Engineer: A loop tryptophan, the second of an adjacent pair, stands out at this site on the lipid A deacylase PagL. The binder is a helical minibinder of 75 residues.

The target sequence is: MKKLLPLAVLAALSSVHVASAQAADVSAAVGATGQSGMTYRLGLSWDWDKSWWQTSTGRLTGYWDAGYTYWEGGDEGAGKHSLSFAPVFVYEFAGDSIKPFIEAGIGVAAFSGTRVGDQNLGSSLNFEDRIGAGLKFANGQSVGVRAIHYSNAGLKQPNDGIESYSLFYKIPI

The starting binder is: ETIAEAFMRIFKKQQKVFRKKLKKELKKLKEEEKKTGSPAVKEMIMIVEDALTDPELFFIFSLFYTLFYIEFYLN

Analyst: That is target Trp53, which meets binder helix 2, while helix 3 lies across the target's strands. Every structure and effect on binding discussed here comes from computational prediction, not from a laboratory measurement.

Engineer: How do p.Ile47Leu and p.Phe61Met together affect the thermodynamic favourability of binding?

Analyst: It is predicted to go up, making this the incumbent, the design that new mutations build on. In helix 2, Leu47 rests on target Trp53 as isoleucine does. In helix 3, Met61 keeps target Phe89 but gives up the ring's contacts with target Trp53 and Leu60. The binder shifts, bringing its Glu43 against target Thr55. Neither mutation can be credited alone.

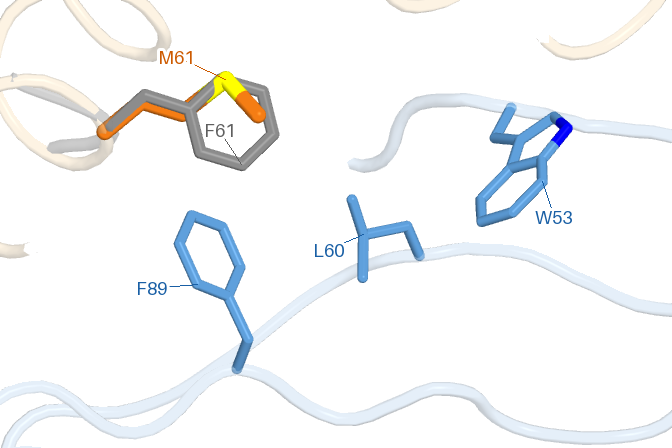
The p.Phe61Met site, with the old side chain gray, the new one orange, and target Trp53, Leu60 and Phe89 blue. These views use one predicted model apiece and draw its polar contacts as dashes; the text counts only contacts that most of the models share.

Engineer: Does p.Asp50Gln impair binding?

Analyst: No, it greatly improves predicted binding and joins the incumbent. Asp50 in helix 2 leans on target Trp52, whereas glutamine hydrogen-bonds to the backbone of target Trp53. The longer, neutral amide probably reaches a partner that aspartate cannot. Binder Met46 also gains contact with target Thr55.

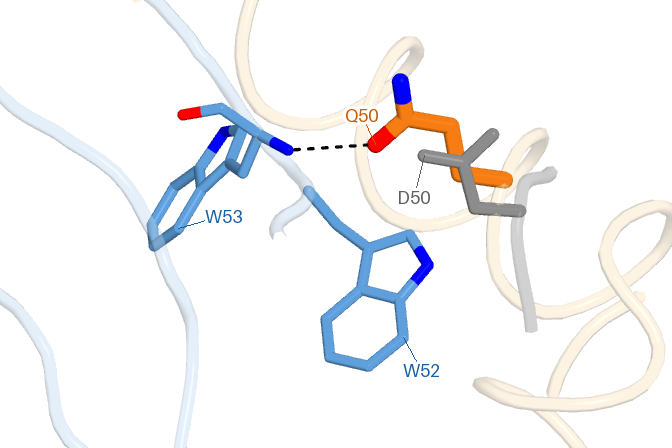
The p.Asp50Gln site beside target Trp52 and Trp53.

Engineer: Do p.Glu56Arg and p.Glu71Asp sacrifice binding strength?

Analyst: Yes, a great deal of predicted strength, so the incumbent stays. In helix 3, Glu56 forms a salt bridge with target Lys50, and Glu71 lies against target Phe127 and Ala153, near Asp129. The variant cannot be placed reliably. Arginine may repel the lysine, and aspartate keeps its charge with less reach.

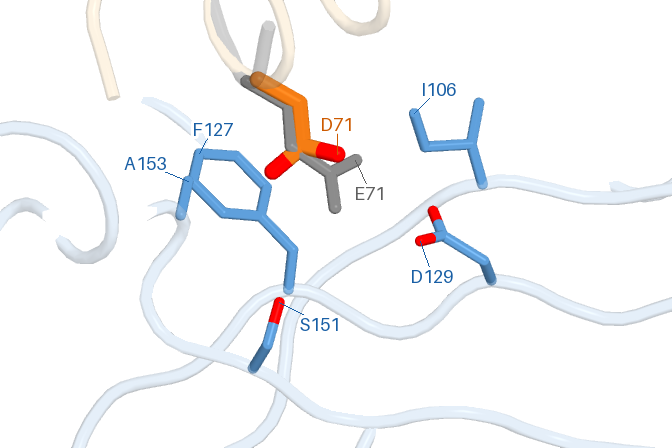
The p.Glu71Asp site, overlaid on the incumbent's pose, near target Phe127, Asp129 and Ala153.

Engineer: Should I expect p.Pro39Lys with p.Ile60Leu to leave binding intact, or change it?

Analyst: Expect a change for the better, and both carry forward. In helix 2, Lys39 grazes target Ser56, where proline has no steady contact. Binder Leu60 in helix 3 keeps target Trp48 and Phe89 and adds Trp64. Leucine's shape may suit this aromatic cluster, though the trial does not separate the mutations.

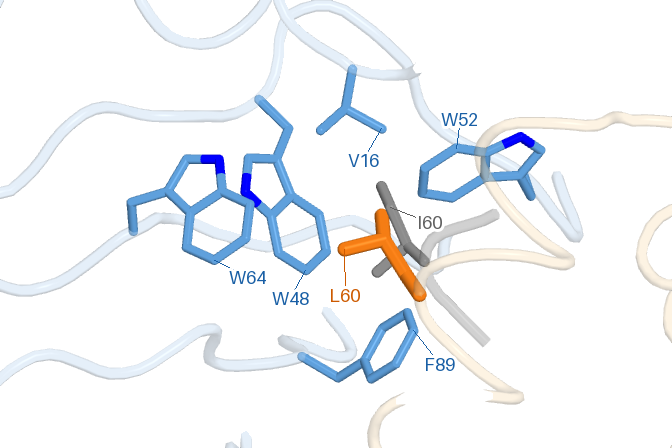
The p.Ile60Leu site among target Trp48, Trp64 and Phe89.

Engineer: What do p.Asp54Thr and p.Phe64Tyr do to the favourability of binding?

Analyst: It falls sharply in the prediction, and neither is kept. The incumbent's loop residue Asp54 forms a salt bridge with target Lys50 and a hydrogen bond to Trp52. Its Phe64 covers the target strands at Pro87 to Phe89 and Ala104 to Ile106. No dependable arrangement emerges for the variant. Threonine removes the charge, and tyrosine may push a hydroxyl into a nonpolar patch.

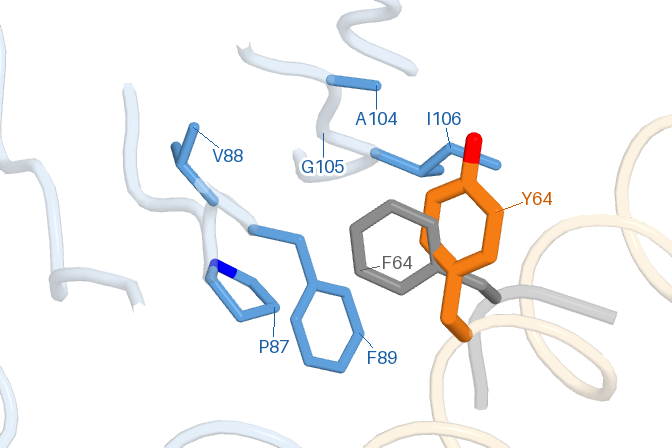
The p.Phe64Tyr site over target Pro87, Phe89, Gly105 and Ile106.

Engineer: Is binding impaired by p.Gln50Tyr with p.Phe64Ile?

Analyst: Yes, modelled binding is severely impaired, so the incumbent stands. The variant's placement is too uncertain to assign contacts. Tyrosine may forfeit glutamine's hydrogen bond to target Trp53, and the smaller, branched isoleucine probably covers the strands less well than a flat ring.

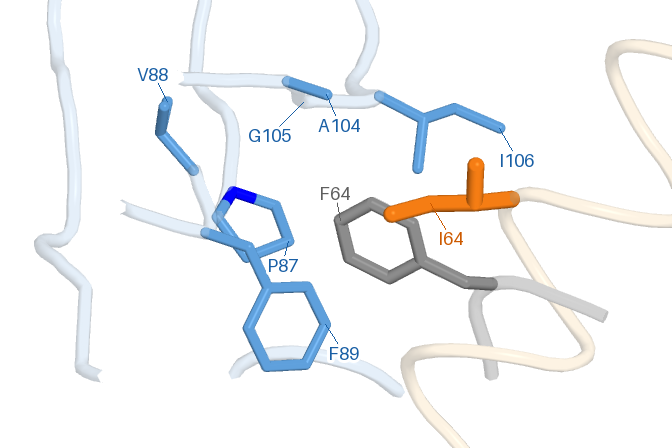
The p.Phe64Ile site facing target Pro87, Val88, Phe89 and Ile106.

Engineer: Do p.Met8Asn and p.Glu43Ile cost binding strength?

Analyst: Yes, the computed loss is large, and both are dropped. Neither residue at position 8 in helix 1 steadily touches the target. Glu43 has a backbone hydrogen bond with target Trp53 and rests on Thr55, while isoleucine does neither. The binder shifts, and its Met44 and Met46 leave Trp53. Helix 2 may be seated less well, although Asn8 could also unsettle the binder's fold.

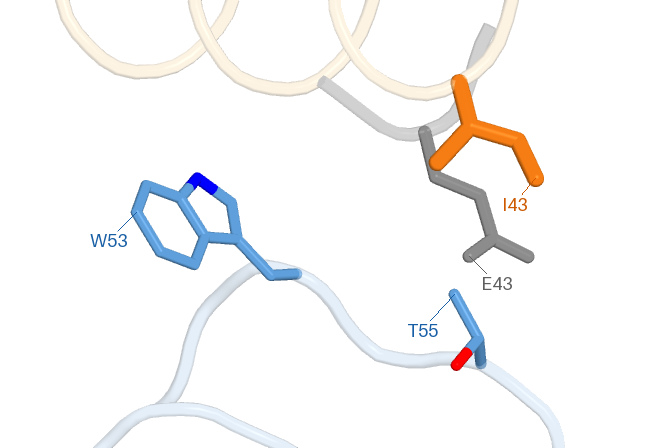
The p.Glu43Ile site with target Trp53 and Thr55.

Engineer: Would p.Glu5Phe with p.Glu56Asn leave binding intact, or change it?

Analyst: The predicted change is for the worse, so the incumbent remains. Position 5 in helix 1 has no steady target contact either way. Asn56 touches target Val18 and Lys50 but cannot form a salt bridge, and binder Asp54 loses its own bridge too. Weaker charge pairing is a plausible cause.

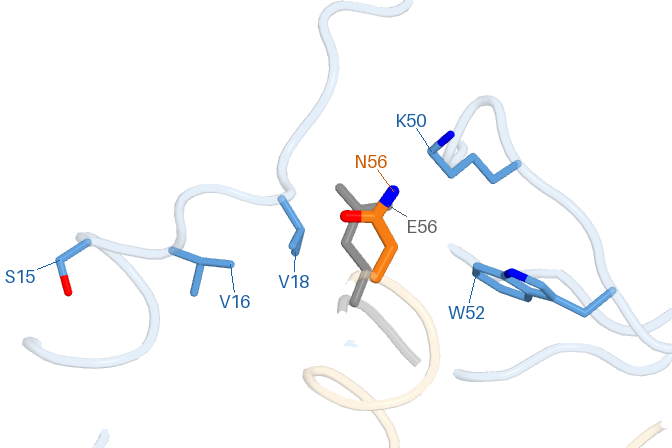
The p.Glu56Asn site near target Val18 and Lys50.

Engineer: How does the favourability of binding respond to p.Phe59Trp?

Analyst: It is essentially unaffected in the prediction, and the incumbent keeps Phe59. This helix 3 residue only brushes target Leu13, and tryptophan only brushes target Trp64. The position seems too peripheral for a larger ring to matter.

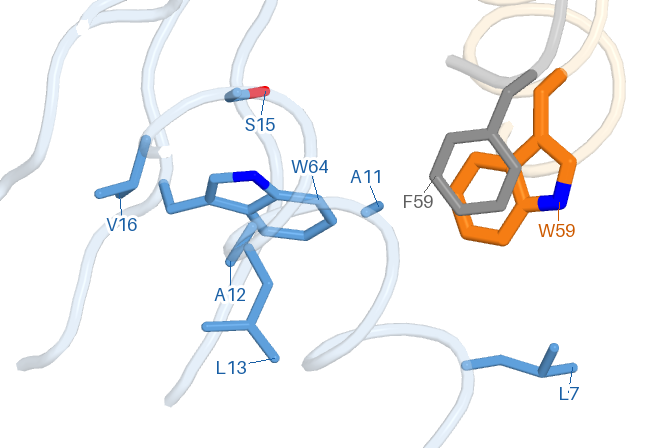
The p.Phe59Trp site with target Leu13, Val16 and Trp64.

Engineer: Do p.Glu56Leu and p.Leu60Phe impair binding?

Analyst: Yes, predicted binding suffers badly, and neither is retained. Leu56 lies against target Lys50 and Trp52 without the salt bridge. Phe60 keeps leucine's aromatic partners and adds target Pro87, yet farther along helix 3, Ile70 loses target Phe127 and Glu71 loses Ala153. The missing charge, the added bulk or both could be responsible.

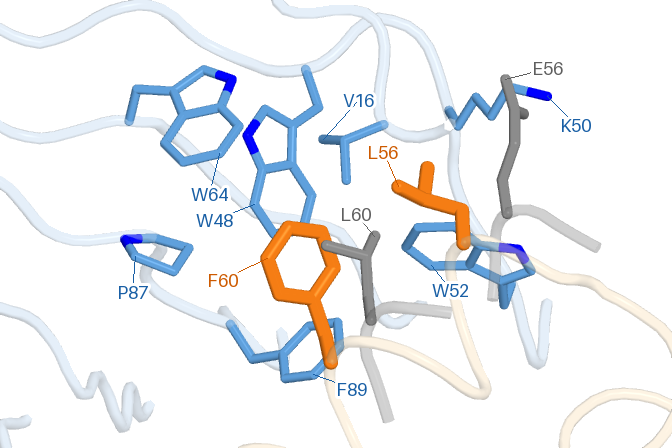
The p.Leu60Phe and p.Glu56Leu sites with target Trp48, Lys50, Trp64 and Phe89.

Engineer: Is strength sacrificed with p.Leu47Gln and p.Leu60Glu?

Analyst: Yes, modelled strength drops steeply, and the incumbent holds. Gln47 still meets target Trp53 and adds a backbone hydrogen bond, while Glu60 keeps target Trp48 and Phe89 but loses Trp64. The binder moves, pulling its Glu43 and Met44 off Trp53. A carboxylate among aromatic rings is probably costly, though Gln47 may contribute.

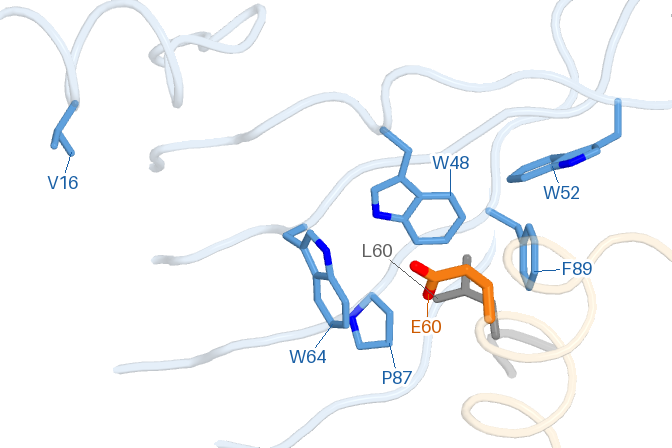
The p.Leu60Glu site among target Trp48, Trp64 and Phe89.

Engineer: Should I expect p.Phe68Tyr to preserve binding, or change it?

Analyst: Expect it to stay about intact, with the incumbent unchanged. Phe68 in helix 3 sits against target Ile106, which tyrosine only skims. Helix 1 picks up contacts with target Leu4, Ala8 and Val9, with no evident net benefit.

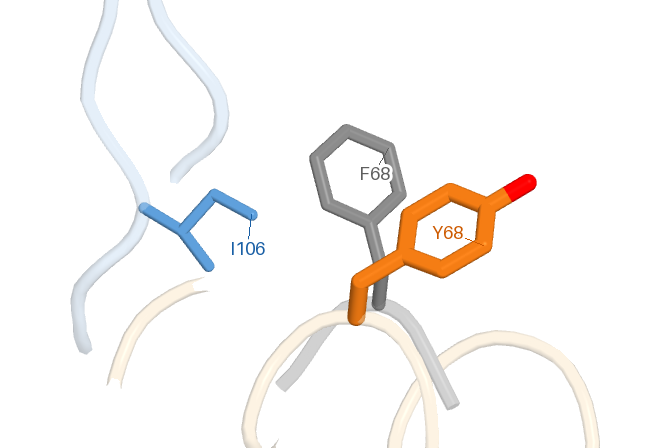
The p.Phe68Tyr site beside target Ile106.

Engineer: How is the favourability of binding affected by p.Glu56Trp with p.Glu71Val?

Analyst: It is computed to go down, so both are set aside. Trp56 touches target Lys50 without pairing with its charge. Val71 avoids the like charge of target Asp129 and keeps Phe127, but loses Ala153. Any relief from repulsion apparently fails to cover the losses.

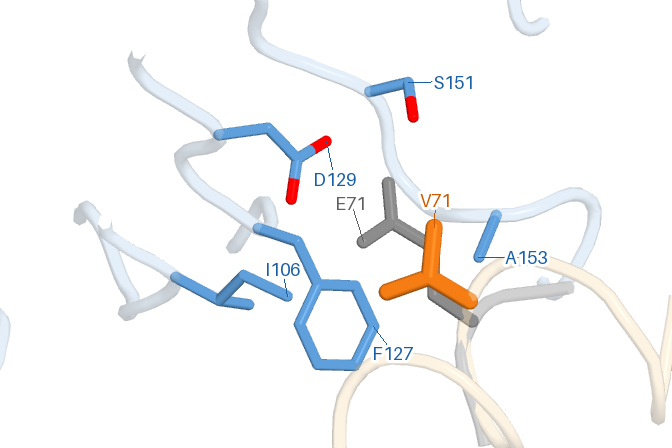
The p.Glu71Val site near target Phe127, Asp129 and Ala153.

Engineer: Does p.Glu43Pro with p.Leu74Tyr impair binding?

Analyst: No, predicted binding is about the same, and the incumbent stays. Pro43 loses target Thr55 but, unlike isoleucine, retains the backbone hydrogen bond with Trp53, suggesting that this bond matters more than the glutamate side chain. Binder Leu74 scarcely reaches target Ala153, and tyrosine makes no lasting contact.

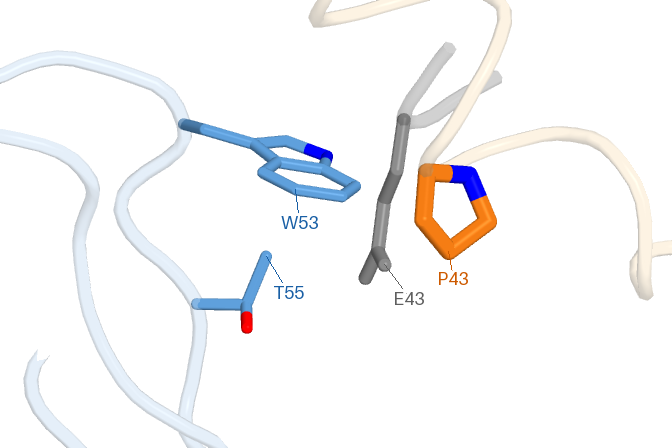
The p.Glu43Pro site with target Trp53 and Thr55.

Engineer: Do p.Asp54Leu and p.Leu57Tyr sacrifice binding strength?

Analyst: Yes, the predicted sacrifice is large, and neither is adopted. The variant has no trustworthy placement to inspect. Leucine cannot reproduce Asp54's polar bonds to target Lys50 and Trp52, and tyrosine may crowd the spot where Leu57 of helix 3 meets target Trp52 and Phe89.

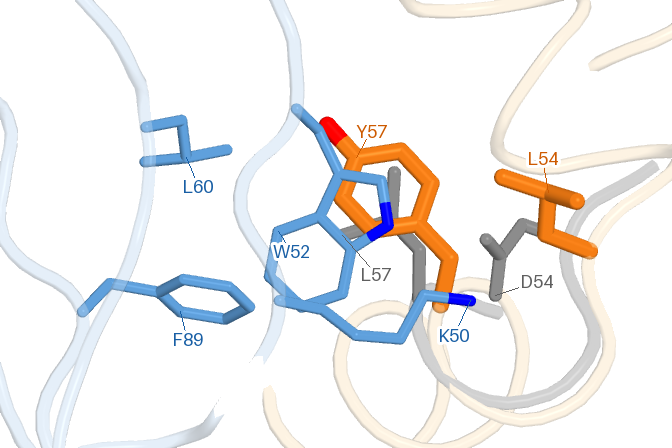
The p.Leu57Tyr and p.Asp54Leu sites, overlaid on the incumbent's pose, with target Lys50, Trp52 and Phe89.

Engineer: Which design ranks best overall?

Analyst: The one carrying p.Pro39Lys, p.Ile47Leu, p.Asp50Gln, p.Ile60Leu and p.Phe61Met. It is predicted to bind far better than the start, with a confidently modelled interface.

Its sequence is: ETIAEAFMRIFKKQQKVFRKKLKKELKKLKEEEKKTGSKAVKEMIMLVEQALTDPELFFLMSLFYTLFYIEFYLN

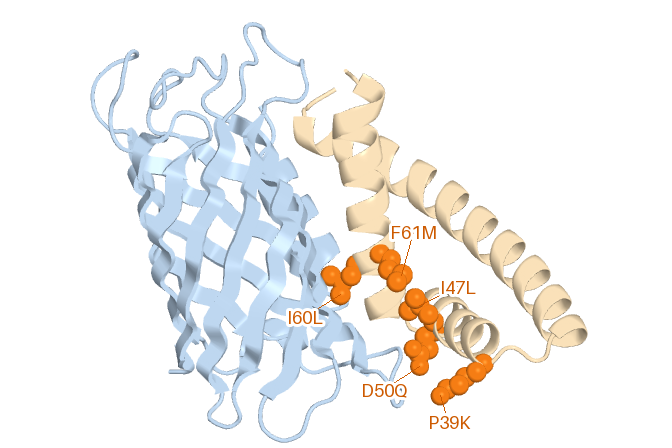
The whole final complex, with the target pale blue, the binder pale orange and side chains that differ from the start as orange spheres.

Engineer: What does this target want from a binder?

Analyst: The predictions favour a helix 2 that holds target Trp53 through nonpolar side chains at 44, 46 and 47, a backbone hydrogen bond at 43, and glutamine at 50, the only gain traced to a single mutation. They also favour acidic residues at binder positions 54 and 56, paired with target Lys50.

Along helix 3, they favour leucines at 57 and 60 and methionine at 61 against the target's aromatic rings, with Phe64 spread across the strands. Binder positions 59 and 68 tolerate the aromatic swaps tried.

The changes to avoid are removing either acid near target Lys50, putting charge or extra bulk at binder position 60, and replacing Phe64. Those warnings come from paired mutations, so each position's share remains an inference.